The target was the endonuclease YncB, a thermonuclease-family protein from Pseudomonadota: MRFVVYCMMFVGMVLAWSNLGATEAIPRFSICGDERRVNCVVDGDTFWMDGVKIRIADIDAPEIHPARCAGEQDLGDAATLRLQDLLNDGPFELRAIDRDEDQYGRKLRLIERGDQSIGEELVKEGVARRWEGRRRPWC

We started from this 63-residue minibinder: QIRLLITQYRLFIRVARELREDYRRKGLSPELRIEYIIFEIFYRIFKIQARIIIRREIRRRRA

Predicted complex (target, then binder):
Amino acid sequence: MRFVVYCMMFVGMVLAWSNLGATEAIPRFSICGDERRVNCVVDGDTFWMDGVKIRIADIDAPEIHPARCAGEQDLGDAATLRLQDLLNDGPFELRAIDRDEDQYGRKLRLIERGDQSIGEELVKEGVARRWEGRRRPWC
Amino acid sequence: QIRLLITQYRLFIRVARELREDYRRKGLSPELRIEYIIFEIFYRIFKIQARIIIRREIRRRRA
Repeated sequence: MRFVVYCMMFVGMVLAWSNLGATEAIPRFSICGDERRVNCVVDGDTFWMDGVKIRIADIDAPEIHPARCAGEQDLGDAATLRLQDLLNDGPFELRAIDRDEDQYGRKLRLIERGDQSIGEELVKEGVARRWEGRRRPWC
Repeated sequence: QIRLLITQYRLFIRVARELREDYRRKGLSPELRIEYIIFEIFYRIFKIQARIIIRREIRRRRA
């Protein structure tokens, strides 16, 4: 039996519950609500910066407005929180690609911090996938 | 905190994969059946916990 793994899963669940009261700073990027959108995260691959809607061009994140299933909702919410954290961790650069906008008017950009791609970090964490020219289902 | 939940999710995915491999290789034994039951209980509890934590955090961070 995988007893040690089960123990790690149990301890992890207890620790996650115990950390609900963590200290916060006021971040540059919020999670988008109903008010005017200047600097806020929409979901795991889309955010607003200085009033401009930006799509992270090299990844696909679960859709949450609306999600197609509970699993997509849960994973997409996690991706949203992680993107917010990554954007707030420090300065970053926008890199243009060959196509400036998509069919919805969103700016298509790669998001980099030095040599690190923020989109690639989300893929490494398992909350997003590399964009392969088509959307794969999350359900 | 969110990283911890992601780590927990990856552990569940690993265990699920290992259980499927054991079933493919050895068939369904009484011991494997018990492991499936334990896995389902922990995964169900984890999904509820994760949803509560994530949704509370999104509400707290909403502008």

The binder's two helices lay across a two-part site. One part was the target's greasy N-terminal helix, from Arg2 past Met9 to Trp17. The other surrounded target Leu81, with charged neighbours such as Asp74, Arg82 and Asp85, and a strand carrying Ile31. Every structure and outcome here was computed, and none was measured.

## Variant 1: Arg61→Leu

Binder Arg61, ending helix 2, paired backbones with target Ile31, hydrogen-bonded to Leu81 and Gln84, and formed a salt bridge with Asp85. The Arg61→Leu variant was predicted to bind about as well as the running best, our starting design, and was set aside. Leucine met target Asp74 and Leu75 in a different pose, so the tie told us little about the original contacts.

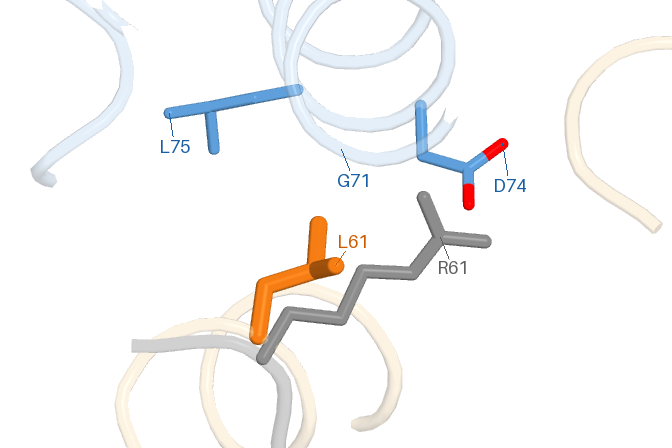
Arg61→Leu (old side chain gray, new orange) with target Gly71, Asp74 and Leu75 (blue), the old binder overlaid on the new pose. These views use one predicted model apiece and draw its polar contacts as dashes; the description keeps to bonds found in a majority of the models.

## Variant 2: Arg62→Tyr

In the binder's tail, Arg62 hydrogen-bonded to the backbone of target Cys32 and touched Gly33. Following Arg62→Tyr, the binder was expected to hold less tightly. It could not be placed reliably; perhaps a rigid ring could not replace arginine's flexible reach.

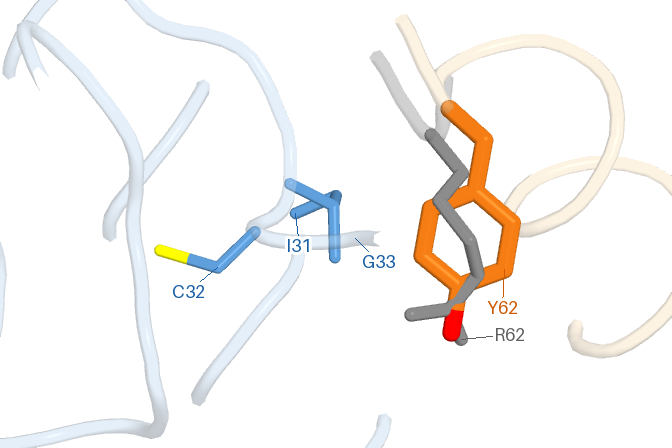
Arg62→Tyr with target Ile31, Cys32 and Gly33.

## Variant 3: Ile58→Thr

Ile58, on binder helix 2, rested against target Asp77 and Leu81. Judged against the running best, Ile58→Thr diminished predicted binding. No trustworthy pose emerged, but the smaller, polar threonine plausibly covered Leu81 less well.

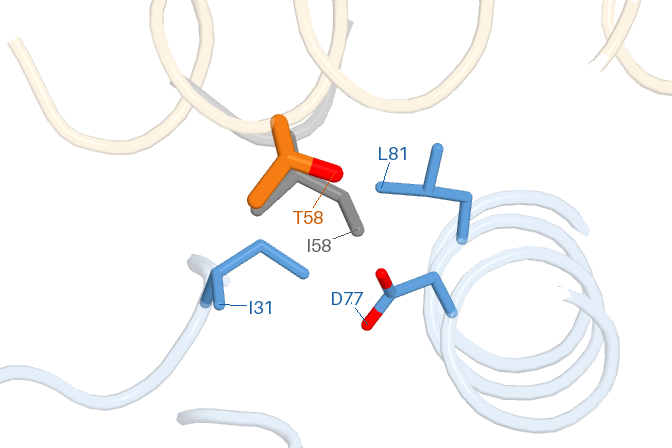
Ile58→Thr with target Ile31, Asp77 and Leu81.

## Variant 4: Gln1→Leu/Arg3→Glu

The binder's opening Gln1 hydrogen-bonded to target Ala16's backbone and touched Asn19, while Arg3 in helix 1 sat against the like-charged target Arg82. This variant was predicted to bind about as well as the running best and was not kept. Leucine contacted target Ala16, Asn19 and Leu20. Glutamate paired with Arg82 but approached target Glu125, possibly trading one repulsion for another.

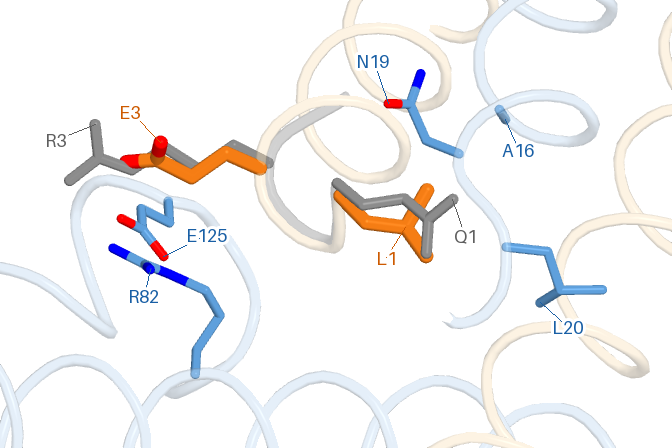
Gln1→Leu/Arg3→Glu with target Ala16, Asn19, Leu20, Arg82 and Glu125.

## Variant 5: Leu5→Ile

Leu5, on binder helix 1, only grazed target Ala16. Following Leu5→Ile, the binder was expected to hold more tightly, and it became the running best. Isoleucine was just as peripheral, but binder Ile6 now reached target Glu125, suggesting an indirect benefit.

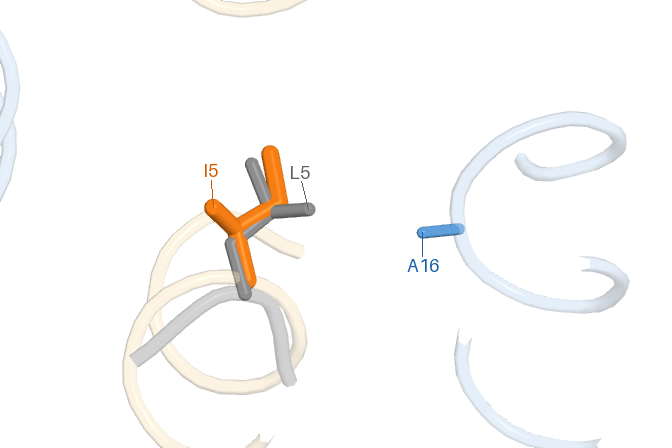
Leu5→Ile with target Ala16.

## Variant 6: Leu19→Met

Further along that helix, Leu19 brushed target Arg2 and Tyr6. Against the running best, Leu19→Met left predicted binding essentially unchanged, and leucine stayed. Methionine remained on the fringe, where a similar hydrophobic side chain probably had little to add.

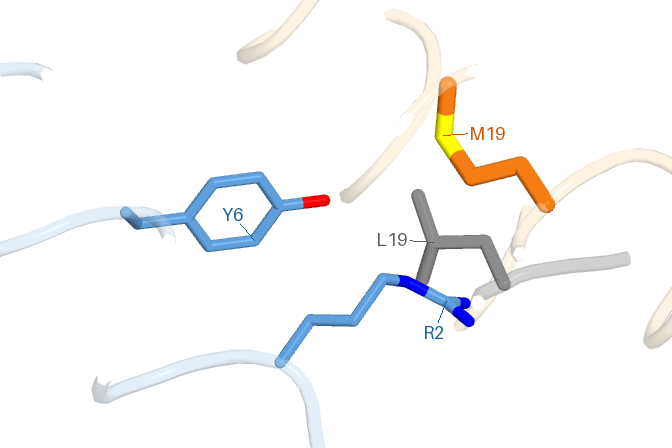
Leu19→Met with target Arg2 and Tyr6.

## Variant 7: Gln49→Pro

Gln49, within binder helix 2, lay against target Met13 and Trp17 and hydrogen-bonded to Met13's backbone. The Gln49→Pro variant was predicted to bind less avidly than the running best. Only the Trp17 contact survived. Proline cannot donate a hydrogen bond, and it may also have strained the helix.

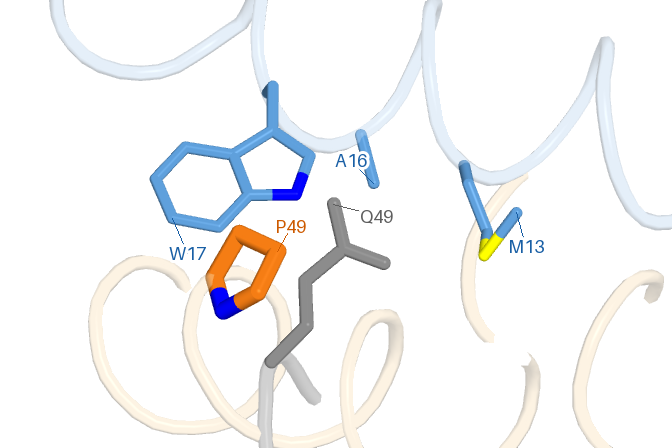
Gln49→Pro with target Met13, Ala16 and Trp17.

## Variant 8: Ala63→Lys

The binder's terminal Ala63 paired backbones with target Ile31. Following Ala63→Lys, modelled binding was tighter, and the mutation was carried forward. Lysine touched target Ser30 and Glu35, and its backbone hydrogen bonds extended to Gly33, Asp34 and Glu35. A positive charge may have helped settle the tail against this acidic loop.

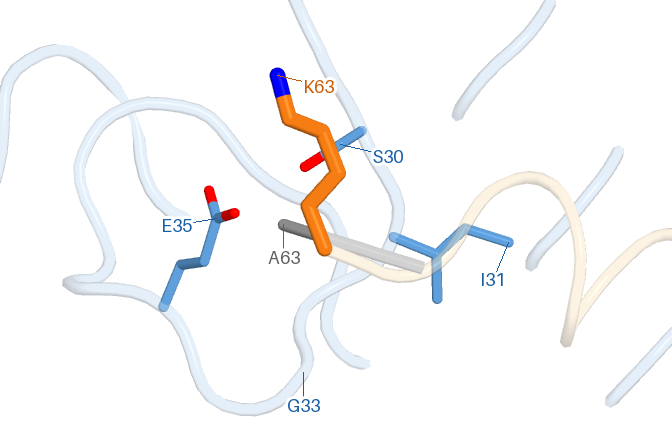
Ala63→Lys with target Ser30, Ile31, Gly33 and Glu35.

## Variant 9: Arg10→Lys

Arg10, on binder helix 1, hydrogen-bonded to the backbones of target Lys124 and Glu125. Judged against the running best, Arg10→Lys made no real difference to predicted binding, so arginine remained. Lysine made the same contacts, suggesting that either donor would serve.

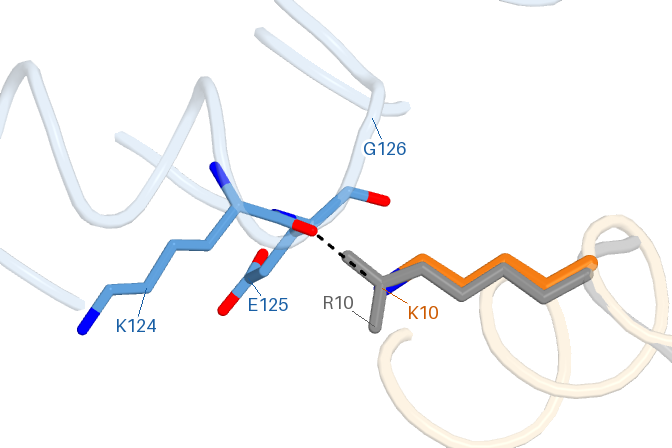
Arg10→Lys with target Lys124, Glu125 and Gly126.

## Variant 10: Asp22→Glu

Asp22, late in binder helix 1, formed a salt bridge with target Arg2. The Asp22→Glu variant was expected to bind about as well as the running best and was not adopted. The bridge persisted, so the extra length apparently mattered little.

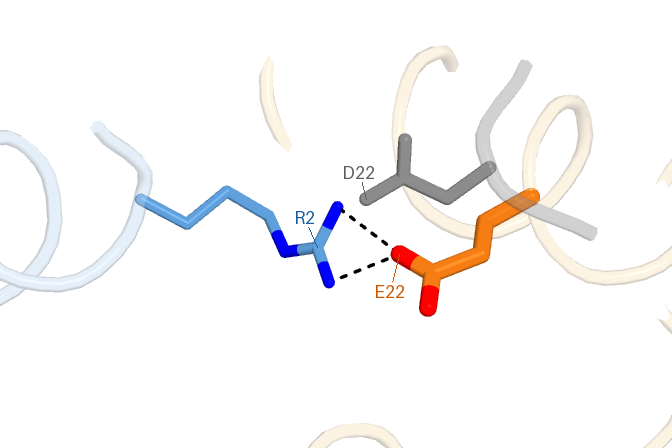
Asp22→Glu with target Arg2.

## Variant 11: Arg51→Leu/Ile58→Thr

On binder helix 2, Arg51 paired with target Asp74, while Ile58 now touched target Ile31, Asp77 and Leu81. Following both mutations, the binder was predicted to hold far less tightly, and its placement was uncertain. Threonine had already hurt alone; removing the salt bridge may have compounded that.

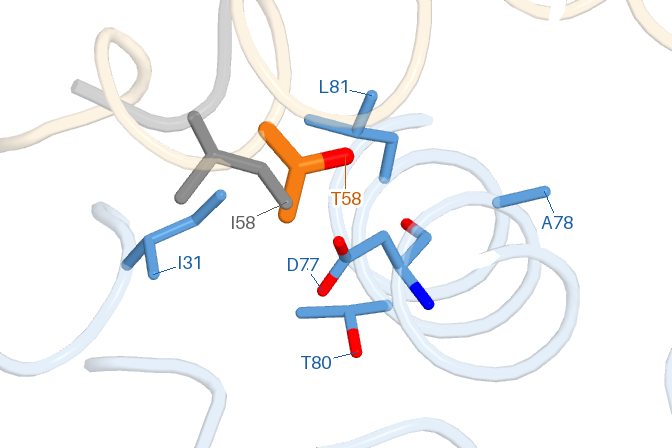
Ile58→Thr with target Ile31, Asp77 and Leu81, the variant overlaid on the earlier pose.

## Variant 12: Glu35→Lys/Ile53→Leu

The binder's own Glu35, in helix 2, formed a salt bridge with target Arg2 and hydrogen-bonded to Tyr6; binder Ile53 touched target Ala16. Against the running best, this pair greatly diminished predicted binding. The pose shifted, putting lysine on target Phe3 and leucine on Trp17 and Ser18. Repulsion from Arg2 was a plausible cause, though neither mutation was tried alone.

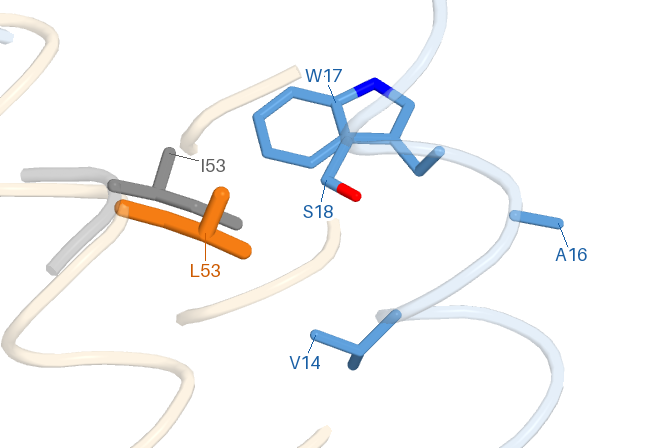
Ile53→Leu with target Val14, Ala16, Trp17 and Ser18.

## Variant 13: Ile54→Val

Ile54, on binder helix 2, leaned on target Asp77 and Leu81. The Ile54→Val variant was predicted to match the running best, which stayed in place. Valine kept these contacts, so a smaller branched hydrophobe seemed sufficient.

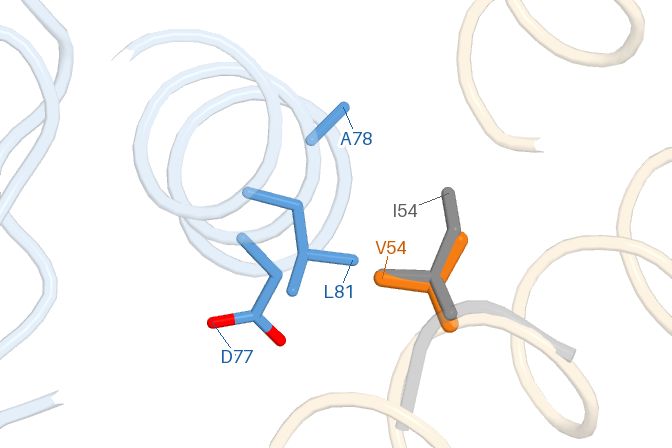
Ile54→Val with target Asp77, Ala78 and Leu81.

## Variant 14: Gln8→Tyr/Lys47→Ile

Gln8, on binder helix 1, hydrogen-bonded to target Met9's backbone and touched Gly12; Lys47, on helix 2, had no lasting target contact. Following both mutations, modelled binding was tighter, giving a new running best. Tyrosine covered Met9 and Gly12 and bonded to Gly12's backbone, while isoleucine skimmed target Asp74. Glycine probably left room for the ring, but the credit belonged to the pair.

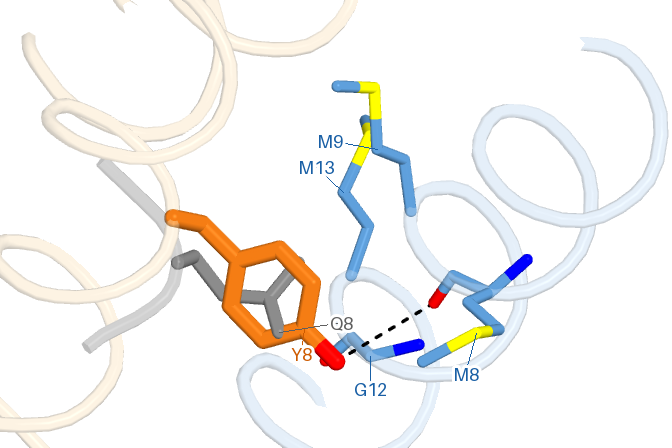
Gln8→Tyr with target Met8, Met9, Gly12 and Met13.

## Variant 15: Leu11→Met/Phe39→His

Leu11, on binder helix 1, contacted target Met9, and Phe39, on helix 2, contacted target Tyr6. Judged against the running best, the pair improved predicted binding, and both were kept. Methionine spanned target Val5 and Met9, histidine hardly reached Tyr6, and binder Glu18 gained a salt bridge to target Arg2. Methionine's flexibility may have helped, though its effect was not isolated.

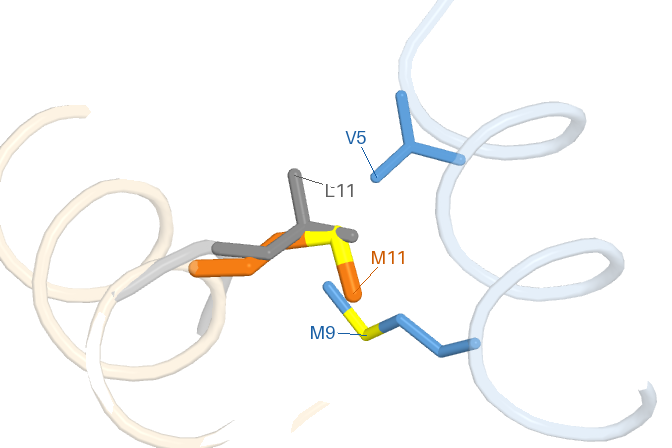
Leu11→Met with target Val5 and Met9.

## Variant 16: Arg10→Ile/Ile58→Leu

Binder Arg10 still bonded to the target backbone at Lys124 and Glu125, and Ile58 sat among target Ile31, Asp77 and Leu81. This variant was predicted to bind less avidly than the running best. Ile10 touched only target Gly126, while Leu58 kept its neighbours and added Thr80. Lost hydrogen bonds or altered branching may have unsettled the fit, since the distant bridges from binder Glu18 and Asp22 to target Arg2 also disappeared.

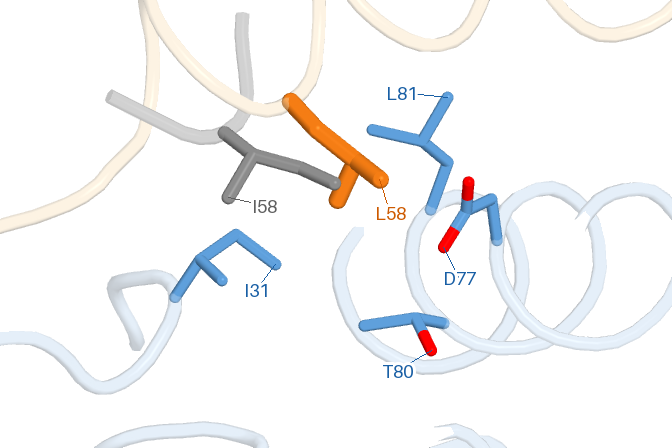
Ile58→Leu with target Ile31, Asp77, Thr80 and Leu81.

## Variant 17: Phe12→Val/Arg61→Trp

Phe12, on binder helix 1, pressed on target Met9, while binder Arg61 engaged target Ile31, Leu81, Gln84 and Asp85. Following these mutations, the binder was expected to hold far less tightly. There was no dependable pose to inspect, but both parts of the site may have been weakened at once.

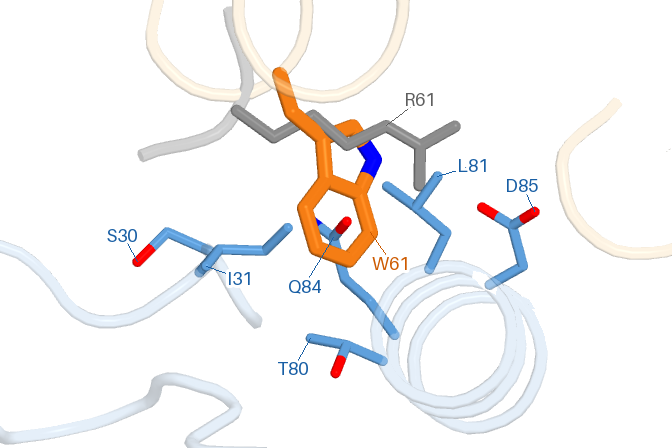
Arg61→Trp with target Ile31, Leu81, Gln84 and Asp85, the variant overlaid on the earlier pose.

## Variant 18: Ile2→Val/Arg10→Ile

On binder helix 1, Ile2 touched target Leu81 and Arg82, and Arg10 held the target's Lys124–Gly126 loop. Against the running best, the pair left predicted binding about the same and was dropped. Valine preserved its contacts, while Ile10 again lost the hydrogen bonds. That cast suspicion on Ile58→Leu in variant 16, without proving it responsible.

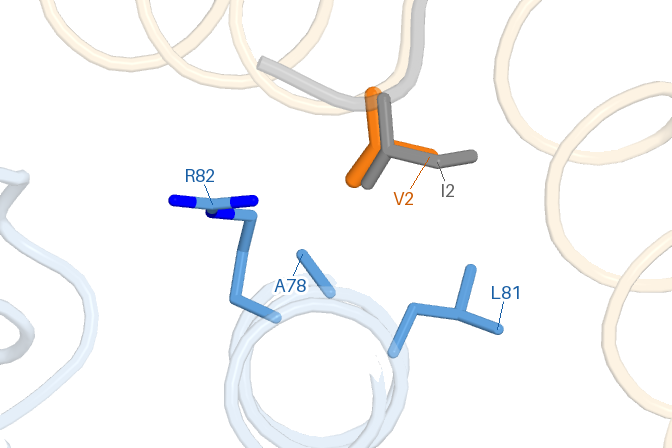
Ile2→Val with target Ala78, Leu81 and Arg82.

## Variant 19: Tyr36→Leu

Tyr36, on binder helix 2, made no consistent contact with the target. The Tyr36→Leu variant was predicted to bind about as well as the running best and was not retained. Leucine also stayed clear, which probably explained the tie.

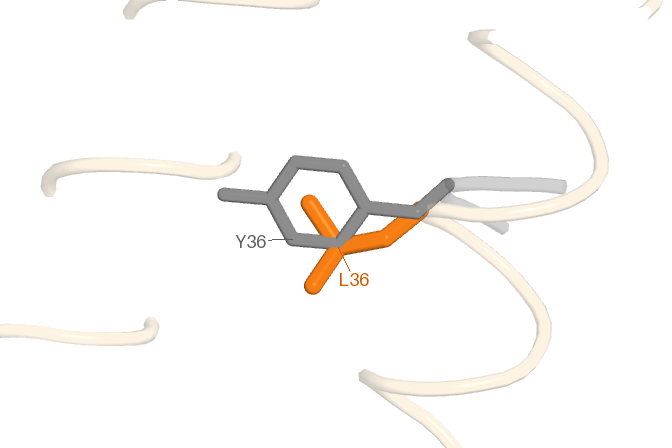
Tyr36→Leu, with no target residue near enough to draw.

## The overall best and its lessons

The best design came from variant 15: QIRLIITYYRMFIRVARELREDYRRKGLSPELRIEYIIHEIFYRIFIIQARIIIRREIRRRRK

It carried Leu5→Ile/Gln8→Tyr/Leu11→Met/Phe39→His/Lys47→Ile/Ala63→Lys. Its interface was confidently modelled, and its predicted binding was far better than at the start.

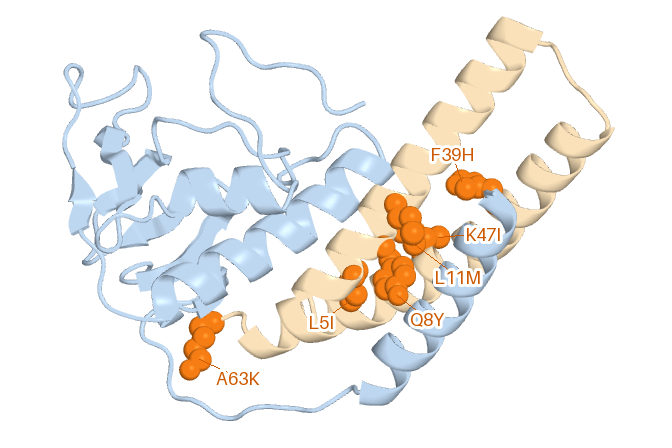
The final complex, target pale blue and binder pale orange, with mutated side chains as orange spheres.

So what did this target want? Along its N-terminal helix, the predictions favored hydrophobic cover for Met9 from binder Tyr8, Met11 and Phe12, with acids at binder positions 18, 22 and 35 facing target Arg2. Around target Leu81, they favored branched hydrophobes at binder positions 2, 54 and especially isoleucine at 58, flanked by Arg51 and Arg61 reaching target aspartates. They also favored a basic binder tail, Arg62 and Lys63, and isoleucine at the peripheral position 5.

The predictions argued against threonine at binder position 58, proline at 49 and tyrosine at 62. More tentatively, because the mutations came in pairs, they discouraged reversing the charge at 35, removing it at 51, or combining a smaller residue at 12 with a bulky ring at 61.